Side-chain swaps in a nanobody against a MarR family regulator

The target is a MarR family DNA-binding transcriptional regulator from Actinomycetes: MSRPEHPRHLLDREIHSPVRLSIMALLVTAEQVEFRRVRDTVEVSDSALSKHISTLESVGYVEVRKGNVDGRPRTWLSATPLGRSAYESHLAALDAIIGRP

The starting nanobody, numbered sequentially along the chain, is: QVQLVESGGGLVQAGGSLRLSCAASRSISSFNEMGWYRQAPGKQRELVADIENNGSTYYADSVKGRFTIARDNAKNTAYLQMNSLKPEDTAVYYCNAERNYNPENRLWGQGTQVTVSS

This is the structural model for those sequences.
Amino acid sequence: MSRPEHPRHLLDREIHSPVRLSIMALLVTAEQVEFRRVRDTVEVSDSALSKHISTLESVGYVEVRKGNVDGRPRTWLSATPLGRSAYESHLAALDAIIGRP
Amino acid sequence: QVQLVESGGGLVQAGGSLRLSCAASRSISSFNEMGWYRQAPGKQRELVADIENNGSTYYADSVKGRFTIARDNAKNTAYLQMNSLKPEDTAVYYCNAERNYNPENRLWGQGTQVTVSS
Repeated sequence: MSRPEHPRHLLDREIHSPVRLSIMALLVTAEQVEFRRVRDTVEVSDSALSKHISTLESVGYVEVRKGNVDGRPRTWLSATPLGRSAYESHLAALDAIIGRP
Repeated sequence: QVQLVESGGGLVQAGGSLRLSCAASRSISSFNEMGWYRQAPGKQRELVADIENNGSTYYADSVKGRFTIARDNAKNTAYLQMNSLKPEDTAVYYCNAERNYNPENRLWGQGTQVTVSS
């Protein structure tokens, strides 16, 4: 039987960021969330949010859908099944590190 | 239920000014966006201007530089200041608002007529 691995090995480098953790926490609550709602909830600029979303999209955790509402372009963000799983594993790793049940 | 009531429309000569108001029956602090649309006879309704809760504004090219949108959360009101009016601005102007970033929850006023004579 091998030695137990330390729970830090389950931490996700892409989610272990104050802003990206906050983004994932919001996105897992719904099937999709509009870009402006994410921006306003996590309190970042448009350009900062775009960079974080690109990072999460590049690792397959977030999908981007574009549309139009009454003549204005709009963007919706969704956590993918992979992203939802990675978020839960990241939370479990954090819980184990800090000794929570 | 929140209602939107427009006022300030009327007849004005070309080159003149009007200020439209859109009063909400309850607090507008939950509105992520308020805006103005217009519809001329025989035409599709078009976006004129909108303003987000954070103050960011958008204007249609046809009105940029002439119209100014503002919101006053303390008075539960959005305003559209319309300067240098042209006959092409003649339309019914509708206020709208969106709550909780949900386009299916957008609210629309009844409209106010703006007529610009040459």

All structures and binding effects here are computed predictions, and none has been measured.

Step 1 is Y101K, with the starting nanobody as the template. Tyr101, in CDR3, lies against the target's Arg36, Arg37 and Asp40 and hydrogen-bonds to Asp40. By the model, the variant is much less likely to bind. No reliable pose emerges, probably because lysine gives up the ring and brings positive charge to two arginines.

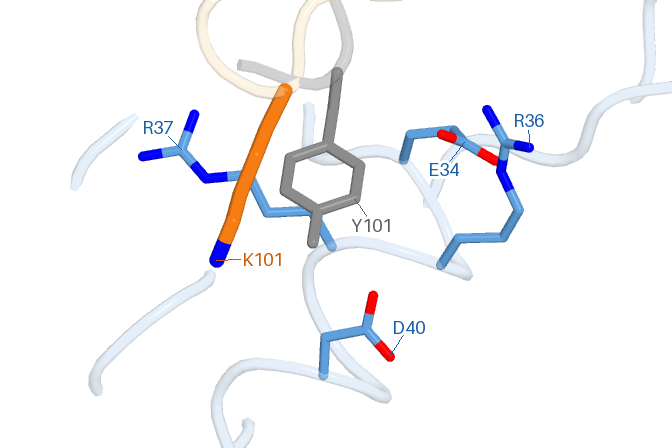
Y101K overlaid on the template's pose, with the old side chain gray, the new one orange and target Glu34, Arg36, Arg37 and Asp40 blue. These views use one predicted model apiece and draw its polar contacts as dashes; the text follows the consensus of the predictions, so the two can differ.

Step 2 is D50Y in CDR2, where Asp50 rests against the target's Arg72 and forms a salt bridge with it. The predicted chance of binding is about the same, so the template stays. Tyr50 still touches Arg72, and an aromatic ring against the guanidinium group may make up for the lost charge pair.

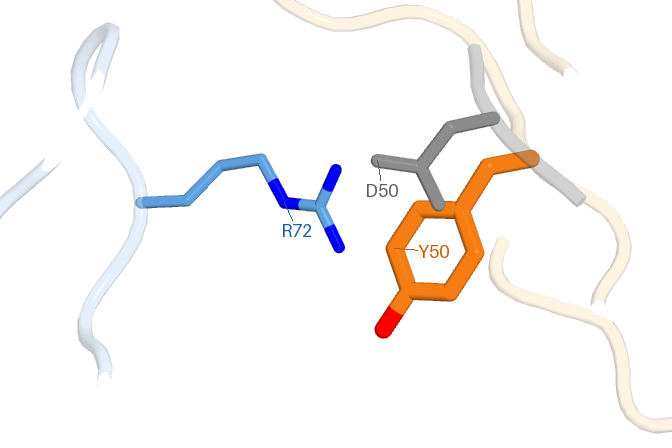
D50Y beside target Arg72.

Step 3 combines S30I/Y58N/R106S. Ser30 in CDR1 has no lasting target contact, Tyr58 in CDR2 leans on the target's Arg72, and Arg106 in CDR3 pairs with target Asp70 while sitting near the like-charged Arg74. The model finds binding about as likely as before, and the swaps are not kept. Ile30 and Ser106 make no consistent contact, and Asn58 only grazes Arg72. In the framework, Tyr37 shifts from target Asp70 to Arg72 and Leu47 gains a backbone hydrogen bond to target Gly71, which may offset the losses.

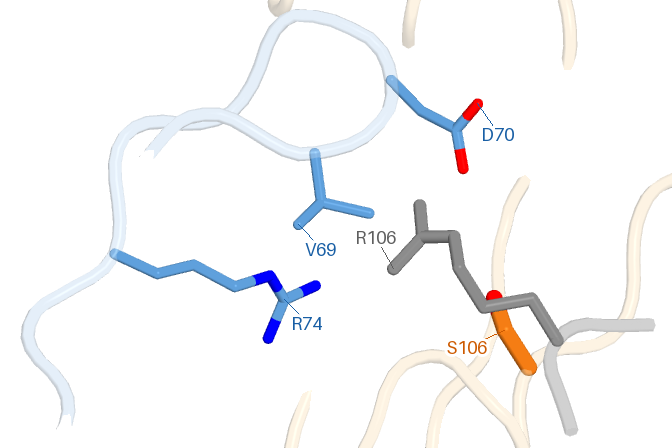
R106S with target Val69, Asp70 and Arg74.

Step 4 makes N32D/E98I/N100G. Asn32 in CDR1 brushes the target's Arg36, and in CDR3 Glu98 forms salt bridges with Arg36 and Arg74 while Asn100 brushes Arg37. Predicted binding becomes far less likely. The model cannot place the nanobody with confidence. Losing Glu98's charge is a plausible cause, though glycine could also loosen the loop, and the three effects cannot be separated.

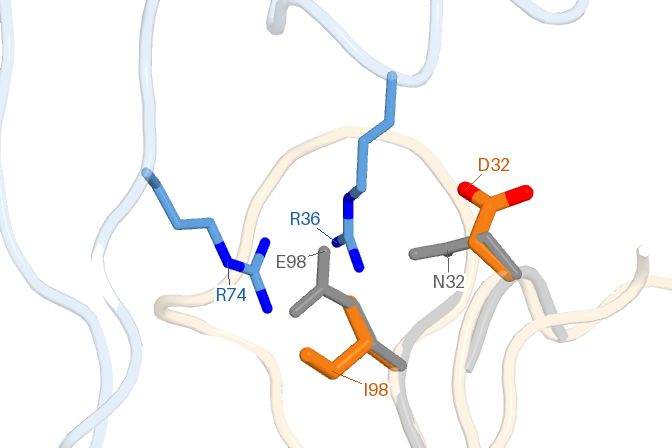
E98I and N32D overlaid on the template's pose, with target Arg36 and Arg74.

Step 5, Y101H, changes the ring that touches the target's Arg36, Arg37 and Asp40. This version is much less likely to bind in the model, which finds no dependable pose. Histidine is aromatic and can form hydrogen bonds, but it may be too short to cover the same surface.

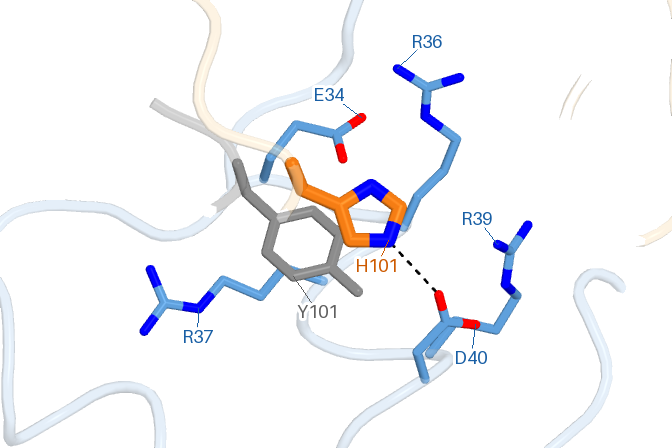
Y101H among target Glu34, Arg36, Arg37, Arg39 and Asp40.

In step 6, D50L replaces the aspartate paired with the target's Arg72. The model rates the variant less likely to bind. Leu50 keeps the contact but loses the salt bridge. Since tyrosine is tolerated here, Arg72 seems to want a charge or an aromatic face, and leucine offers neither.

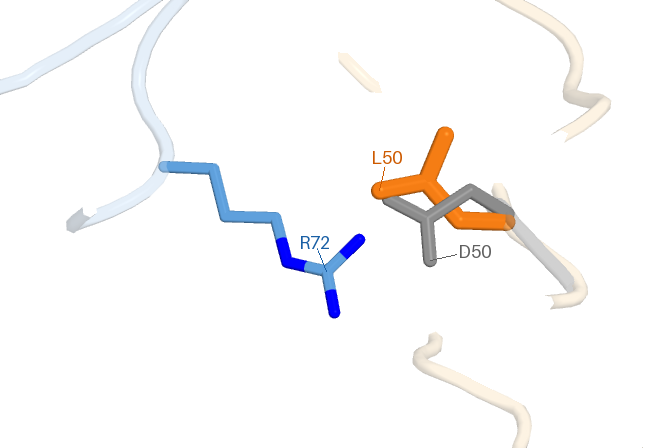
D50L beside target Arg72.

Step 7 is Y58L/Y101W/R106F, altering the binder's contacts with target Arg72, the Arg36/Arg37/Asp40 patch and Asp70, respectively. The modelled likelihood of binding falls sharply. There is no trustworthy pose to inspect. Positions 58 and 106 tolerate change in step 3, which points tentatively to tryptophan's bulk and missing hydroxyl, but nothing isolates that swap.

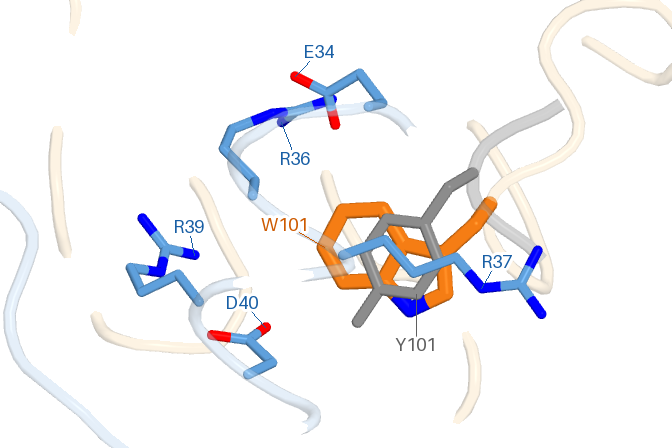
Y101W among target Glu34, Arg36, Arg37, Arg39 and Asp40.

Step 8, Y58M/Y101L/R106Y, replaces the same two tyrosines and the arginine that pairs with target Asp70. Binding is far less likely, by the model, and the placement is uncertain. Leu101 has neither a ring nor a polar group to offer target Asp40, although the other two swaps may contribute.

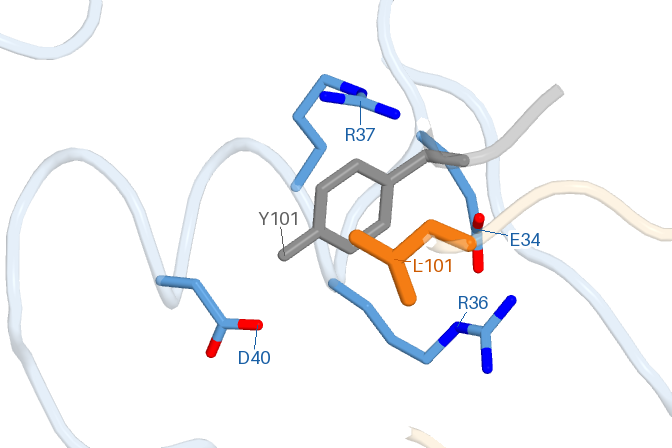
Y101L with target Glu34, Arg36, Arg37 and Asp40.

Step 9 is N100E, at a CDR3 residue that only skims the target's Arg37. The variant is more likely to bind, by the model, and becomes the template. Glu100 also only skims Arg37. Elsewhere, the binder's Arg106 adds close contact with target Asp70, and Glu33 in CDR1 loses its salt bridge to target Arg72. These contacts do not clearly explain the gain, though extra negative charge may suit such an arginine-rich surface.

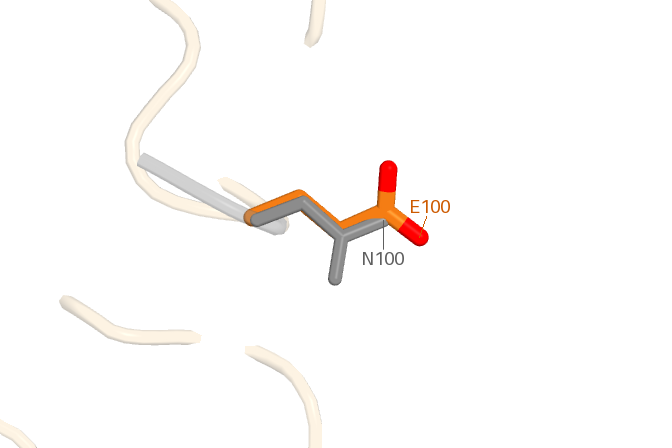
N100E, with no target residue close enough to be drawn.

Step 10 applies Y101H to the Glu100 template. Here Tyr101 touches the target's Arg36, Arg37 and Asp40, with a hydrogen bond to Asp40 and a backbone hydrogen bond to Arg74. The prediction makes this variant less likely to bind. Unlike in step 5, a pose holds: His101 touches target Glu34, Arg36 and Arg37 and still hydrogen-bonds to Asp40. It loses its close packing with Asp40 and the bond to Arg74, suggesting that the smaller ring is only a partial substitute.

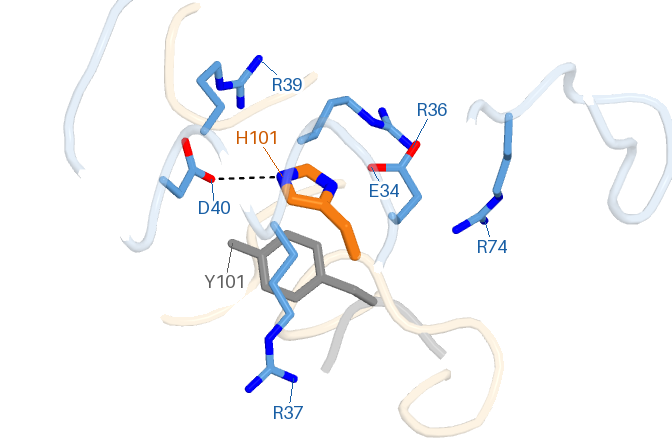
Y101H with target Glu34, Arg36, Arg37, Arg39, Asp40 and Arg74.

Step 11 is N54D in CDR2, where Asn54 lies at the fringe of the target's Arg39 and Asp40. By the model, binding becomes much less likely. No convincing pose remains. The new carboxylate may be repelled by Asp40, so negative charge evidently does not help everywhere on this surface.

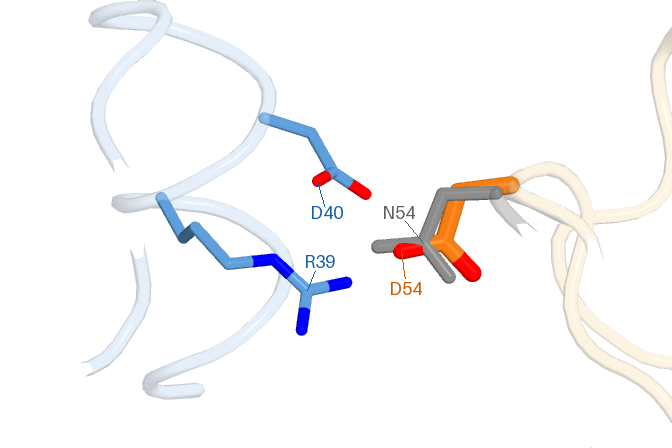
N54D near target Arg39 and Asp40.

Step 12, D50K, reverses the charge of the residue that forms a salt bridge with target Arg72. The variant is far less likely to bind in the model, and it has no settled pose. Attraction presumably turns into repulsion, which would explain a heavier cost than leucine's.

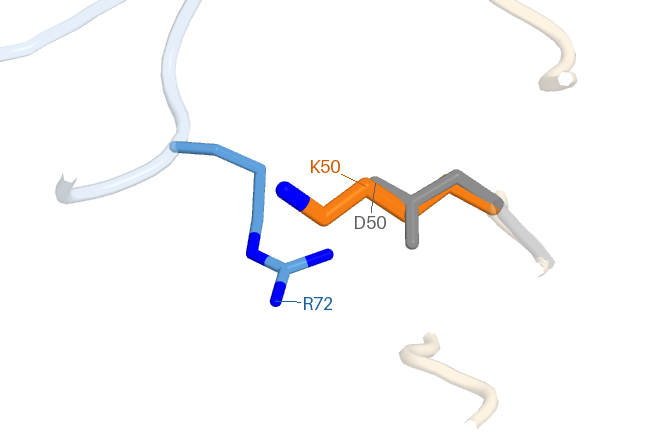
D50K overlaid on the template's pose, beside target Arg72.

Step 13 brings Y58R/E98S/R106K. Tyr58 touches the target's Arg72, Glu98 pairs with Arg36 and Arg74, and Arg106 touches Val69 and pairs with Asp70. The computed chance of binding drops steeply. The model gives no reliable complex. An acid is removed from between two target arginines and a positive charge is added beside a third, and either could be responsible.

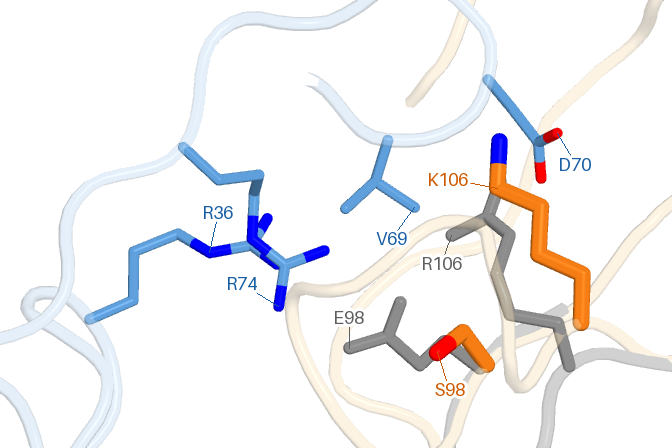
R106K and E98S overlaid on the template's pose, with target Arg36, Val69, Asp70 and Arg74.

Step 14 is N32Y, at the CDR1 asparagine in light contact with target Arg36. The model judges it much less likely to bind and cannot dock it with confidence. So light a contact does little to explain this, but a large ring may crowd the interface or disturb the neighboring loops.

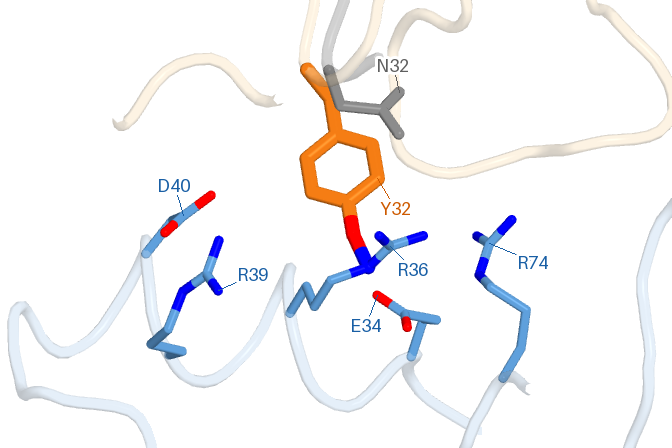
N32Y with target Glu34, Arg36, Arg39, Asp40 and Arg74.

Step 15 is N32D/E33T/E100N. Asn32 brushes the target's Arg36, Glu33 forms a salt bridge with it, and Glu100 skims Arg37. This combination is more likely to bind, by the model, and becomes the template. Asp32 sits near the like-charged target Asp40 and Thr33 only grazes Arg36, while the restored Asn100 now lies against Arg37 and hydrogen-bonds to it. The binder's Leu47 gains a backbone hydrogen bond to target Asp70, and Tyr58 reaches Pro73, while Glu98 loses its bridge to Arg36. The interface may be settling into a better fit, but no single swap can take the credit.

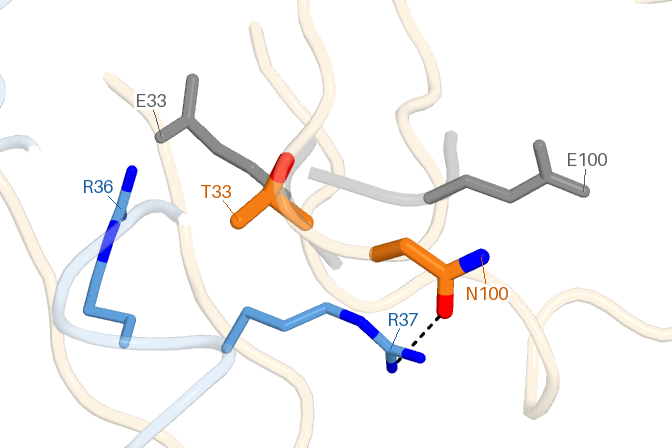
E100N and E33T with target Arg36 and Arg37.

Step 16 makes E52R/Y101L/P103V. Glu52 in CDR2 pairs with the target's Arg36 and Arg39. Tyr101 touches Glu34, Arg36 and Arg37 and hydrogen-bonds to Arg39, Asp40 and, through the backbone, Arg74. Pro103 in CDR3 rests on target Val69, Arg74 and Trp76. Predicted binding is far less likely. The nanobody adopts a different pose, with Arg52 meeting target Ser54 and Glu57, Leu101 against Phe35, Ser50, Ile53 and Val64, and Val103 against Lys66, Pro73 and Arg74. Reversing a charge and removing the tyrosine probably make the original site untenable.

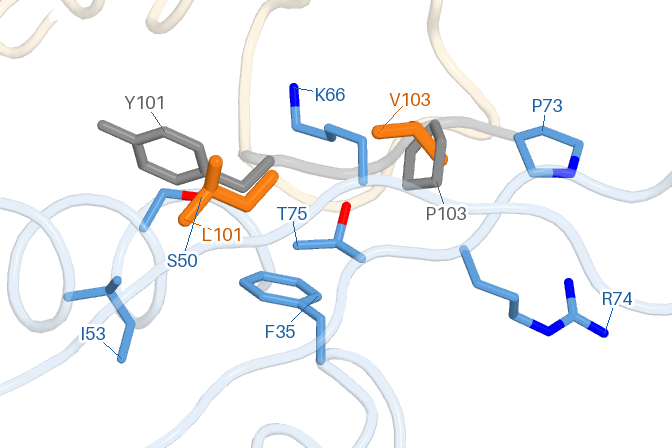
Y101L and P103V, with the old binder overlaid on the variant's pose, near target Phe35, Ser50, Ile53, Lys66, Pro73, Arg74 and Thr75.

Step 17 is D50S/Y101L/R106K. Asp50 pairs with the target's Arg72, Tyr101 holds its contacts around Arg36 and Asp40, and Arg106 pairs with Asp70. By the model, the variant is much less likely to bind. No credible pose appears, plausibly because both a salt bridge and the tyrosine's network are removed.

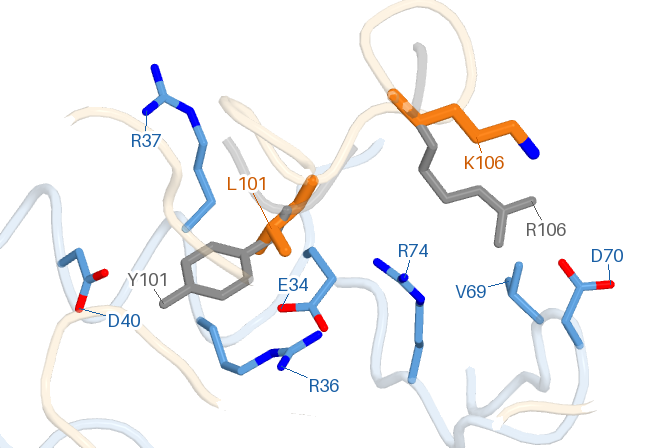
Y101L and R106K overlaid on the template's pose, with target Glu34, Arg36, Arg37, Asp40, Val69, Asp70 and Arg74.

The best design overall is the template from step 15: QVQLVESGGGLVQAGGSLRLSCAASRSISSFDTMGWYRQAPGKQRELVADIENNGSTYYADSVKGRFTIARDNAKNTAYLQMNSLKPEDTAVYYCNAERNYNPENRLWGQGTQVTVSS

It differs from the start only by N32D/E33T, since position 100 has returned to asparagine. The model gives it a confident interface and finds it much more likely to bind than the starting nanobody.

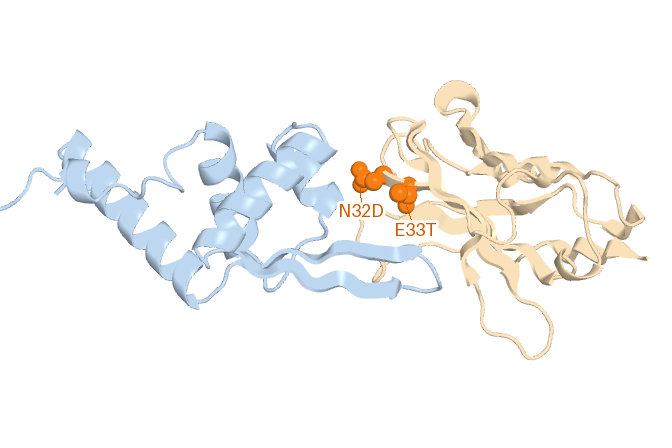
The final complex, with the target pale blue, the binder pale orange and side chains that differ from the start as orange spheres.

The predictions favor a binder that meets this target's arginines with well-placed acids and aromatic rings. Tyr101 looks central, spanning the target's helical residues Arg36, Arg37, Arg39 and Asp40, and every variant that replaces it fares worse. Binder position 50 favors aspartate or tyrosine against target Arg72. Glu52 pairs with target Arg36 and Arg39, and Glu98 with Arg74, although both are changed only alongside other swaps.

Around these, the favored design has Asp32 and Thr33 together in CDR1, Asn100 hydrogen-bonded to target Arg37, and Pro103 against target Val69, Arg74 and Trp76. The binder's Tyr37, Leu47, Tyr58 and Arg106 hold the target stretch from Asp70 to Pro73, with some apparent latitude at 58 and 106. The predictions argue against positive charge facing the arginines, leucine at 50, a bulky ring at 32 and aspartate at 54.